Side-chain substitutions in a minibinder against Blr4621

The starting design is a 63-residue minibinder that lays two helices across a largely helical surface of its target, the Blr4621 protein from Bradyrhizobium.

Starting design: MPRRSRRERLEFALLAEAARIADQLIDLLEKSSSDGGDAGPEKLRRLARALSRLLDIIRKLTQ

Target sequence: MTIPAGNIFPDVRSRCRMASWGVGLRGPMQQFVAKANVDHYIGLLTGSDLTFNSQMAITRLLIAELDKLAHDQEHLEFAEKRAADGRDRVKRMTEMRDGHPFGTTEREQAERLLVNCENLQTVLEDFCNRLRERGSR

Computed backbone of the complex, before any changes:
Amino acid sequence: MTIPAGNIFPDVRSRCRMASWGVGLRGPMQQFVAKANVDHYIGLLTGSDLTFNSQMAITRLLIAELDKLAHDQEHLEFAEKRAADGRDRVKRMTEMRDGHPFGTTEREQAERLLVNCENLQTVLEDFCNRLRERGSR
Amino acid sequence: MPRRSRRERLEFALLAEAARIADQLIDLLEKSSSDGGDAGPEKLRRLARALSRLLDIIRKLTQ
């Protein structure tokens, strides 16, 4: 088992550019920890027995970690790509649902996910529209 | 060049996480359908629950 080439740390020149990030090695480490915490809190949101208080507490922690990861960047380009990927998701789920007979568990599962994908698509499209309106004005 | 608001940055990040979960769910359903393995109906339920909760959070943040 050899170490994959894609697992090489950035070279010294790349690290010299970090002075504007508020110094040292903590920036990349802080982002790594925040991403791990986000994954952990989303994992907790999978729970079937969450009380209202637990769900609110986990939600506050999730937002706090995401706030640490949020940076200024070109959101519209990425949001439009996500919206396009989302349109493909809805198409794939529609085809999957239609491939199962009525009354089957598999069709019911596909239908529920399709509804969630459509709801996500609505929010994605609204977000893109708001970004476009700000950019055009 | 106006800076992105904190709300927009949070909304963008939440949408990214919701999209990741949606992609995982679709991948699981496609694999389950192709090989007769139904190894994860509980995993599907758990991820679907998280997706619905994330969508609720996003809606509250924007409304």

The binder's first helix runs from L10, beside target I63 and L66, to I26 and L29, which lie against target R89, M93, M96 and L113, with salt bridges along the way. Its second helix meets the target around T46, N116 and V123.

All structures and effects on binding described here come from computational prediction, not laboratory measurement. Each candidate is made from the best design so far, called the working design, and compared with it.

1. Does A16→Y improve recognition of the target? No, predicted recognition is about the same. In the binder's first helix, A16 only grazes target R82, whereas tyrosine rests against it. An aromatic ring is a reasonable partner for arginine, but this contact comes with gains and losses elsewhere along the helix and brings no net benefit. The starting design remains the working design.

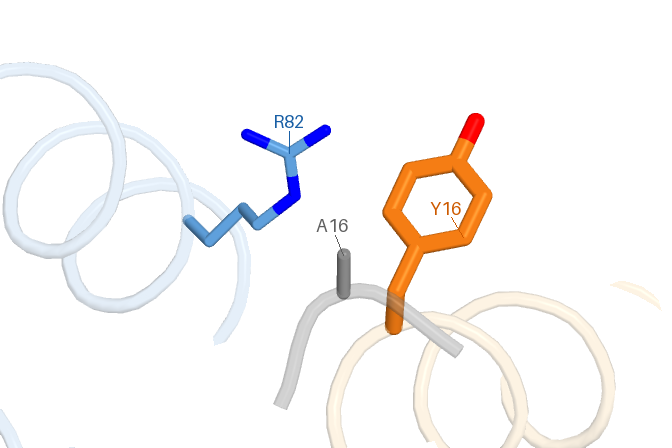
Binder A16→Y beside target R82, with the old side chain in gray, the new one in orange and the target in blue. These views use one predicted model apiece and draw its polar contacts as dashes; the description keeps to bonds found in a majority of the models.

2. Should E30→A be avoided? No, it boosts predicted binding. Binder E30, in the first helix, forms a salt bridge with target R92 and leans on target M96. Alanine gives up the bridge and only brushes M96, so the contacts do not explain the gain. One possibility is that the charge pair does not repay the cost of ordering a flexible glutamate and stripping water from it. This candidate becomes the working design.

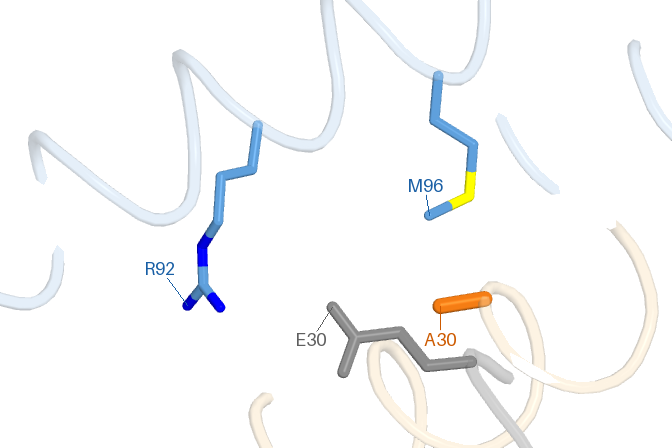
Binder E30→A with target R92 and M96.

3. Does the candidate with E8→D and R53→K bind less or more avidly than the working design? About equally avidly, by prediction. Both substitutions preserve charge. In the first helix, the shorter aspartate keeps the salt bridge to target R134 and contact with target F127, but loses target L131. In the working design's second helix, R53 hydrogen-bonds to the backbone of target T46 and G47 and pairs with target D49; lysine merely rests on T46. Those polar links appear dispensable here. Neither substitution is kept.

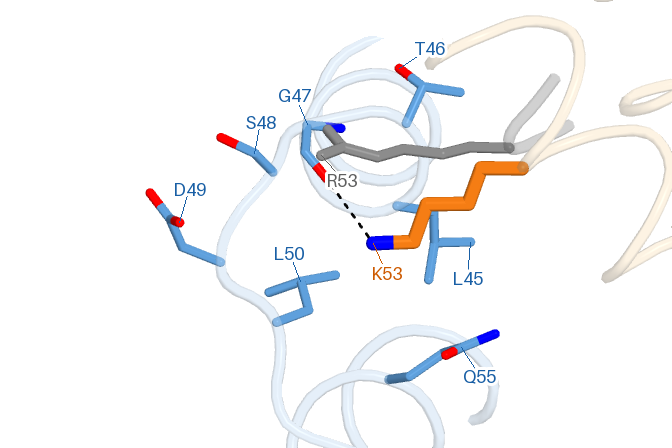
Binder R53→K with target L45, T46, G47, S48, D49, L50 and Q55.

4. What do L29→F and L54→K do to complex formation? It is predicted to be strongly disfavoured. Binder L29 normally nestles against target M96, Q109 and L113, while binder L54, in the second helix, touches target T46. The candidate cannot be placed reliably on the target, so its contacts are unknown. The rigid ring may fit poorly, or lysine may put charge where a nonpolar residue is needed, but the effects cannot be separated. Both are discarded.

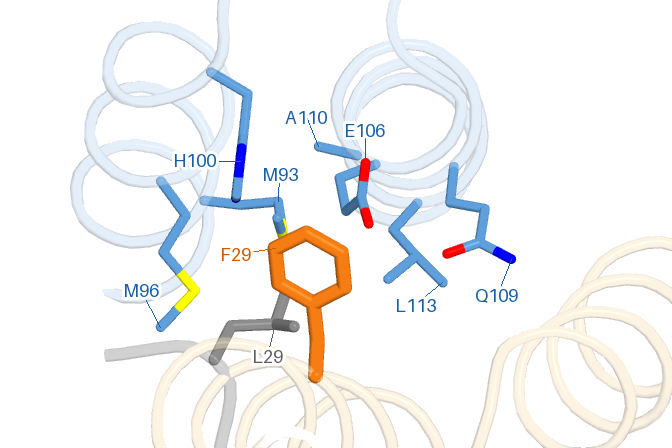
Binder L29→F with target M93, M96, H100, E106, Q109, A110 and L113.

5. Does A50→Y confer better recognition of the target? No, modelled recognition is essentially unaffected. A50, in the binder's second helix, has only a glancing contact with target T46, and tyrosine finds no consistent partner. A larger side chain offers little unless it has a surface to settle against. The working design keeps alanine.

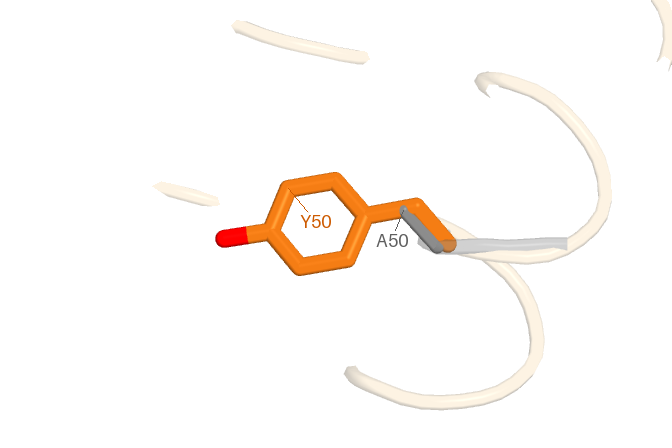
Binder A50→Y, with the earlier binder overlaid on the new pose and no target residue near enough to draw.

6. Should R53→H be avoided? Yes, predicted binding drops. Histidine loses the arginine's hydrogen bonds to the backbone of target T46 and G47 and its salt bridge to target D49, and lies against target T59 instead. Binder A16 also gains contact with target R82. Lysine loses the same polar links without penalty in candidate 3, so the cause may be histidine's short, mostly uncharged ring or its altered placement. Arginine stays.

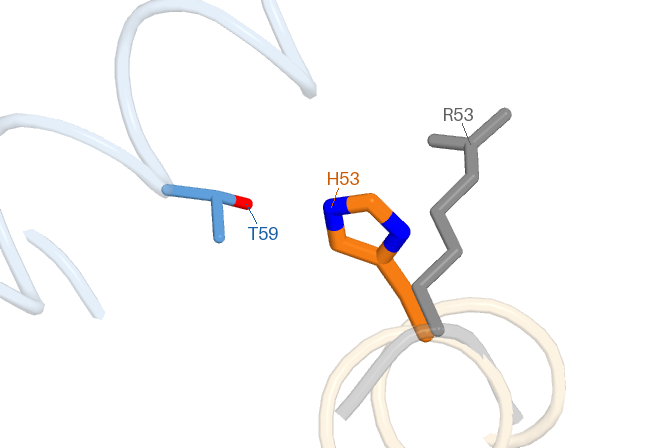
Binder R53→H with target T59, the earlier binder overlaid on the new pose.

7. Would you expect the L14→V candidate to bind less or more avidly than the working design? Far less avidly, according to the prediction. L14, in the binder's first helix, reaches target I42. Valine loses that contact and only skims target L66. Meanwhile binder F12 leaves target H75, and binder R4 meets target L131. Valine is shorter and less suited to a helix, so this hydrophobic patch probably needs leucine's reach and shape. Leucine is retained.

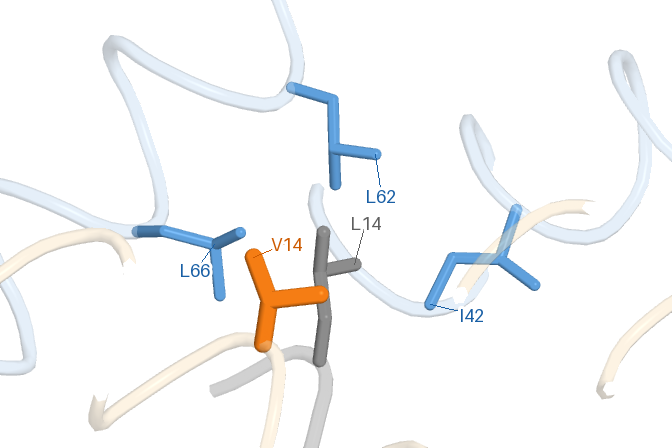
Binder L14→V with target I42, L62 and L66.

8. How does complex formation respond to D23→R with L29→E? It is predicted to be heavily disfavoured. In the first helix, binder D23 pairs with target R89, and binder L29 sits against target M96, Q109 and L113. No dependable bound arrangement emerges for the candidate. Arginine would face a like charge, and glutamate would bring charge to a largely nonpolar patch, so either or both could be responsible. Neither is carried forward.

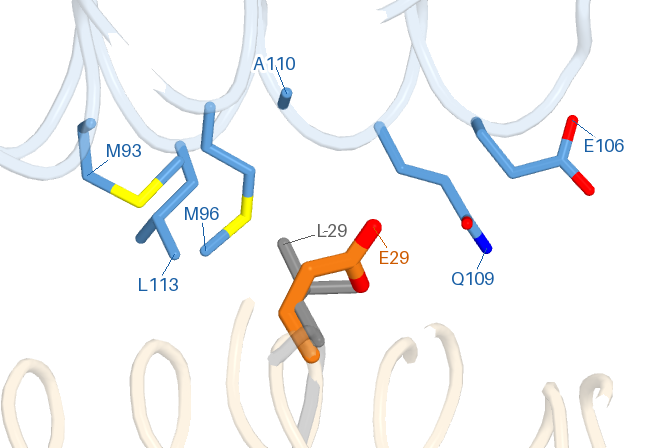
Binder L29→E, overlaid on the earlier design's pose, with target M93, M96, E106, Q109, A110 and L113.

9. Do L15→I and L29→G improve recognition of the target? No, computed recognition worsens. At binder position 15, isoleucine touches target V123, L124 and F127 just as leucine does. Glycine at 29 loses target Q109 and L113 and scarcely reaches target M96. That lost packing, together with glycine's flexibility in a helix, is the likelier cause, although neither substitution is tested alone. The working design is unchanged.

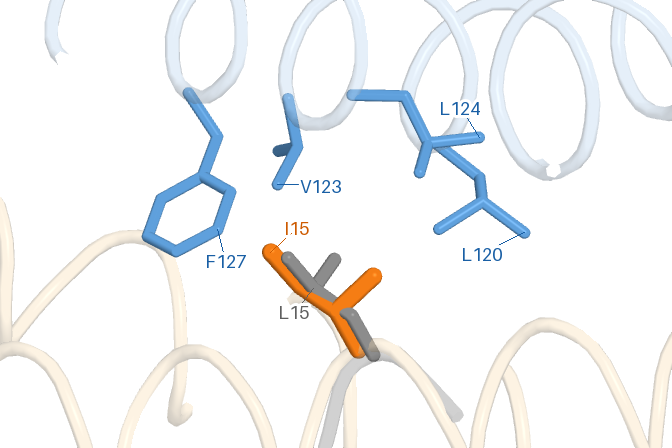
Binder L15→I with target L120, V123, L124 and F127.

10. Is I26→R a substitution to avoid? Yes, predicted binding falls sharply. I26, in the binder's first helix, lies against target R89 and M93, and with arginine there the model finds no trustworthy placement for the binder. A plausible reading is that this site needs a compact hydrophobic side chain and tolerates a positive charge beside target R89 poorly. Isoleucine stays.

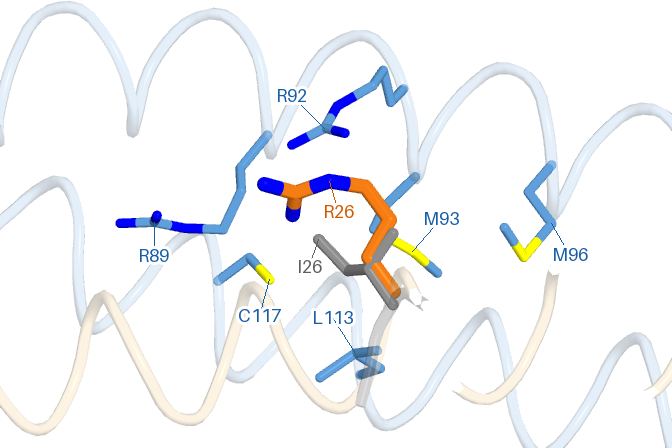
Binder I26→R, overlaid on the earlier design's pose, with target R89, R92, M93, M96, L113 and C117.

11. With A13→Q and A22→L, does the binder hold the target less or more avidly? Much less avidly, in the prediction. Both first-helix positions gain contacts. Glutamine keeps target L66, adds target L69 and hydrogen-bonds to its backbone, while leucine extends from target R89 to target L113, N116, C117 and L120. However, binder S52, L55 and I58 lose their respective contacts with target N116, N119 and V123. Added bulk at either position may prop the second helix away from the target. Both alanines are retained.

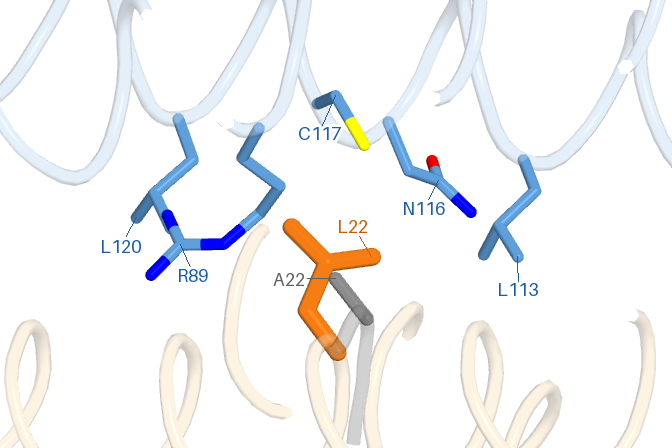
Binder A22→L with target R89, L113, N116, C117 and L120.

12. What outcome would you predict for complex formation with F12→G and R53→M? It is computed to be about the same. Binder F12, in the first helix, contacts target H75, F78, R82 and F127, whereas glycine only grazes R82 and F127. Methionine gives up the arginine's links to target T46, G47 and D49 and finds no stable replacement. Both original side chains thus seem less important than their contacts suggest. The candidate is not adopted.

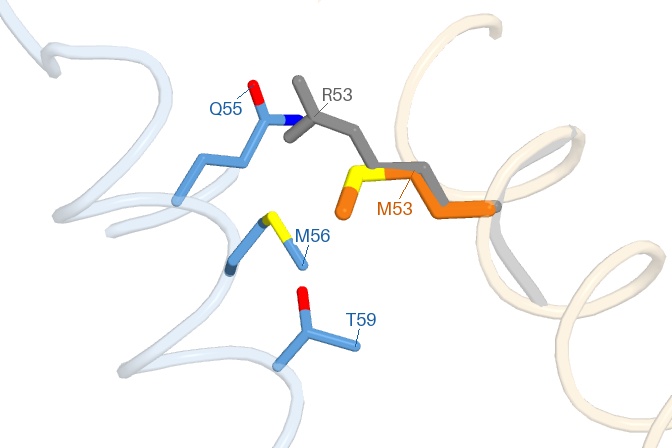
Binder R53→M with target Q55, M56 and T59, the earlier binder overlaid on the new pose.

13. Do F12→G and L15→A confer improved recognition of the target? Yes, predicted recognition improves. Glycine trades the ring's packing for light touches on target Q73, E74, R82 and F127. Alanine gives up leucine's hold on target V123, L124 and F127, just brushing target R82 and L124. Elsewhere, binder R9, A16 and L29 gain target E74, Q73 and M93 respectively, while binder L29 loses target Q109 and binder L55 loses target N116. Less bulk may let the first helix settle differently, but the credit belongs to the pair. This candidate becomes the working design.

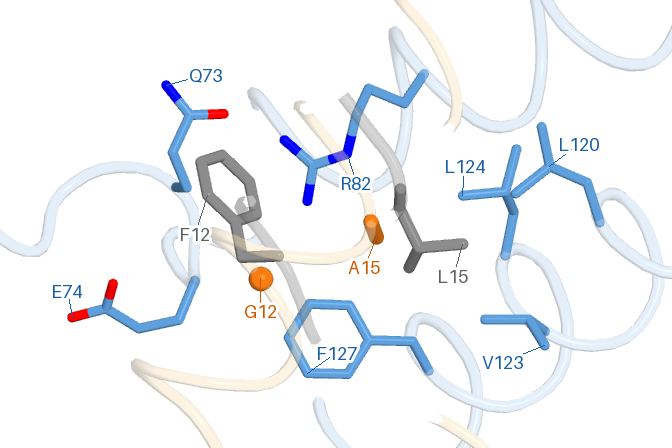
Binder F12→G and L15→A with target Q73, E74, R82, L120, V123, L124 and F127.

14. Should E8→D on its own be avoided? Not necessarily; it is predicted to be neutral. Aspartate keeps the salt bridge to target R134, though it now packs against target E74 and F127 instead of that arginine. Binder L29 also regains target Q109. Either acidic side chain appears able to serve this position. The working design keeps glutamate.

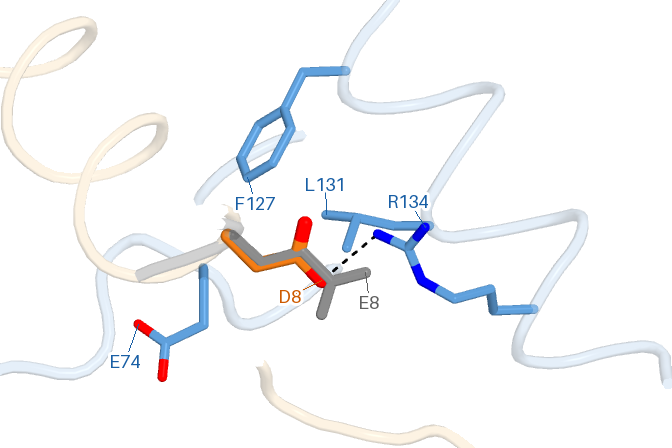
Binder E8→D with target E74, F127, L131 and R134.

15. Does pairing E8→D with T62→S make binding less or more avid? Neither; modelled binding is about equal. Aspartate again bridges to target R134 and touches target E74 and F127. At the end of the binder's second helix, threonine and serine alike hardly reach target R130. Given the result for E8→D alone, threonine's extra methyl group seems to matter little. Neither substitution is kept.

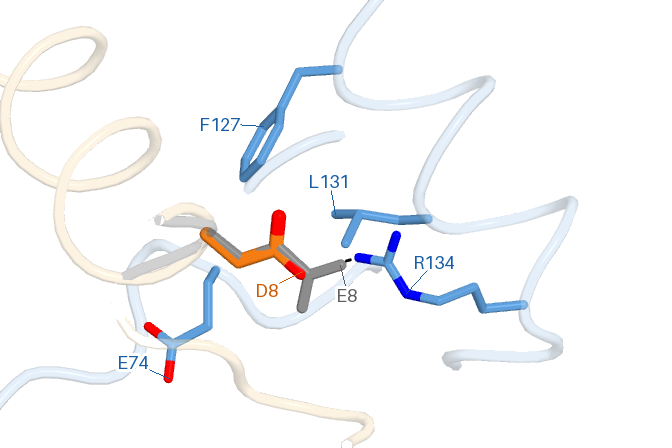
Binder E8→D among target E74, F127, L131 and R134.

16. What effect does L25→M have on complex formation? It is predicted to leave it essentially unaffected. Both side chains reach from the first helix to target L113, so a flexible hydrophobic residue of similar size seems an adequate replacement. Binder A13 gains contact with target L66, while binder S52 loses its hydrogen bond to target N116. Leucine stays.

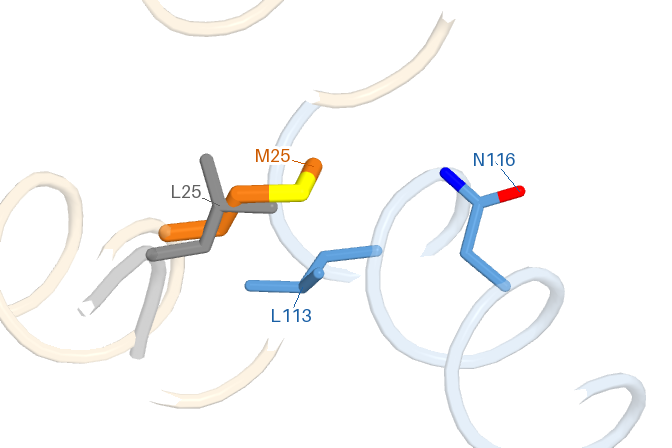
Binder L25→M with target L113 and N116.

17. Do S5→G and R9→H improve recognition of the target? No, predicted recognition stays about level. In the binder's opening loop, position 5 swaps a faint contact with target R134 for one with target H71. In the first helix, R9 rests on target E74, whereas histidine lies against target L69 and H71 and hydrogen-bonds to the backbone of target L66. This end of the binder appears to accept different arrangements equally well. Neither substitution is adopted.

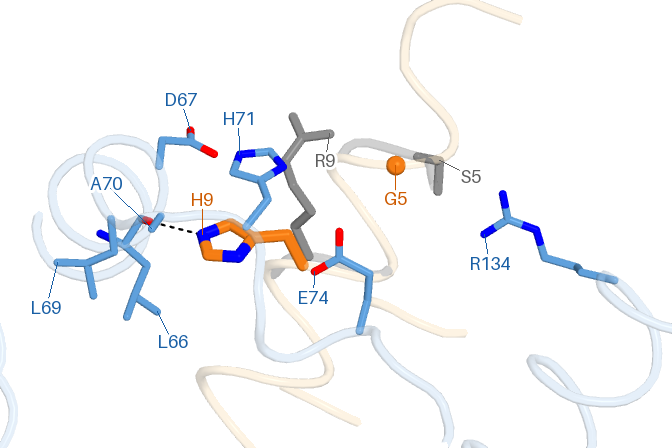
Binder R9→H and S5→G with target L66, D67, L69, A70, H71, E74 and R134.

18. Should L10→A be avoided? Not necessarily; its computed effect on binding is neutral. Binder L10 touches target I63 and L66, and alanine keeps only I63. Nearby, binder A13 picks up target L66 and binder L14 adds target L62 and I63. These neighbours may compensate for the smaller side chain, even though other contacts lapse, including the salt bridge from binder R6 to target D67. The substitution is not kept.

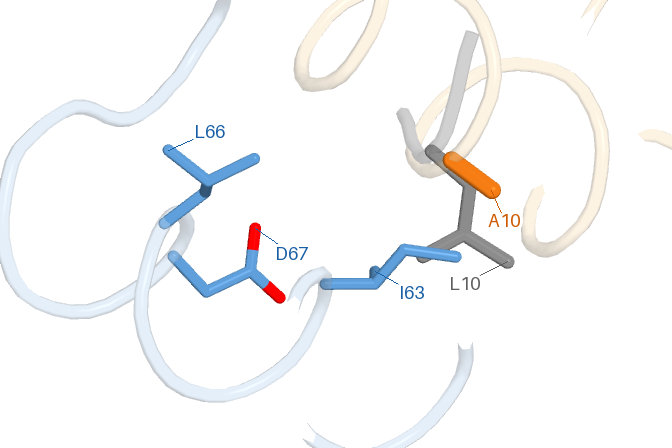
Binder L10→A with target I63, L66 and D67.

The best design overall is candidate 13, which carries F12→G, L15→A and E30→A and is predicted to bind better than the starting design.

Final design: MPRRSRRERLEGALAAEAARIADQLIDLLAKSSSDGGDAGPEKLRRLARALSRLLDIIRKLTQ

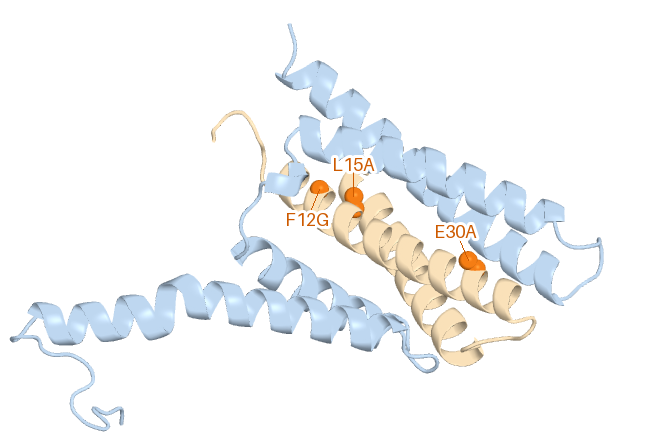
The whole final complex, with the target in pale blue, the binder in pale orange and the substitutions F12→G, L15→A and E30→A as orange spheres.

Against this target, the predictions favour hydrophobic anchors along the binder's first helix. The clearest are leucine at 14, near target I42 and L66, and isoleucine at 26, against target R89 and M93. Leucine at 29, beside target M96, probably belongs with them, since every candidate replacing it fares worse, though each has a second substitution. Binder position 25 accepts leucine or methionine. Acidic residues at binder positions 8, 11 and 23 pair with target R134, R130 and R89, while binder L51, L55, I57 and I58 supply second-helix packing whose importance is untested.

The predictions also favour small residues at binder position 30 and at 12 and 15 together. They argue against valine at 14, arginine at 26, histidine at 53, and enlarging 13 and 22 at once. Extra contacts alone do not ensure better predicted binding; the favoured pattern keeps the anchors and leaves both helices room to lie against the target.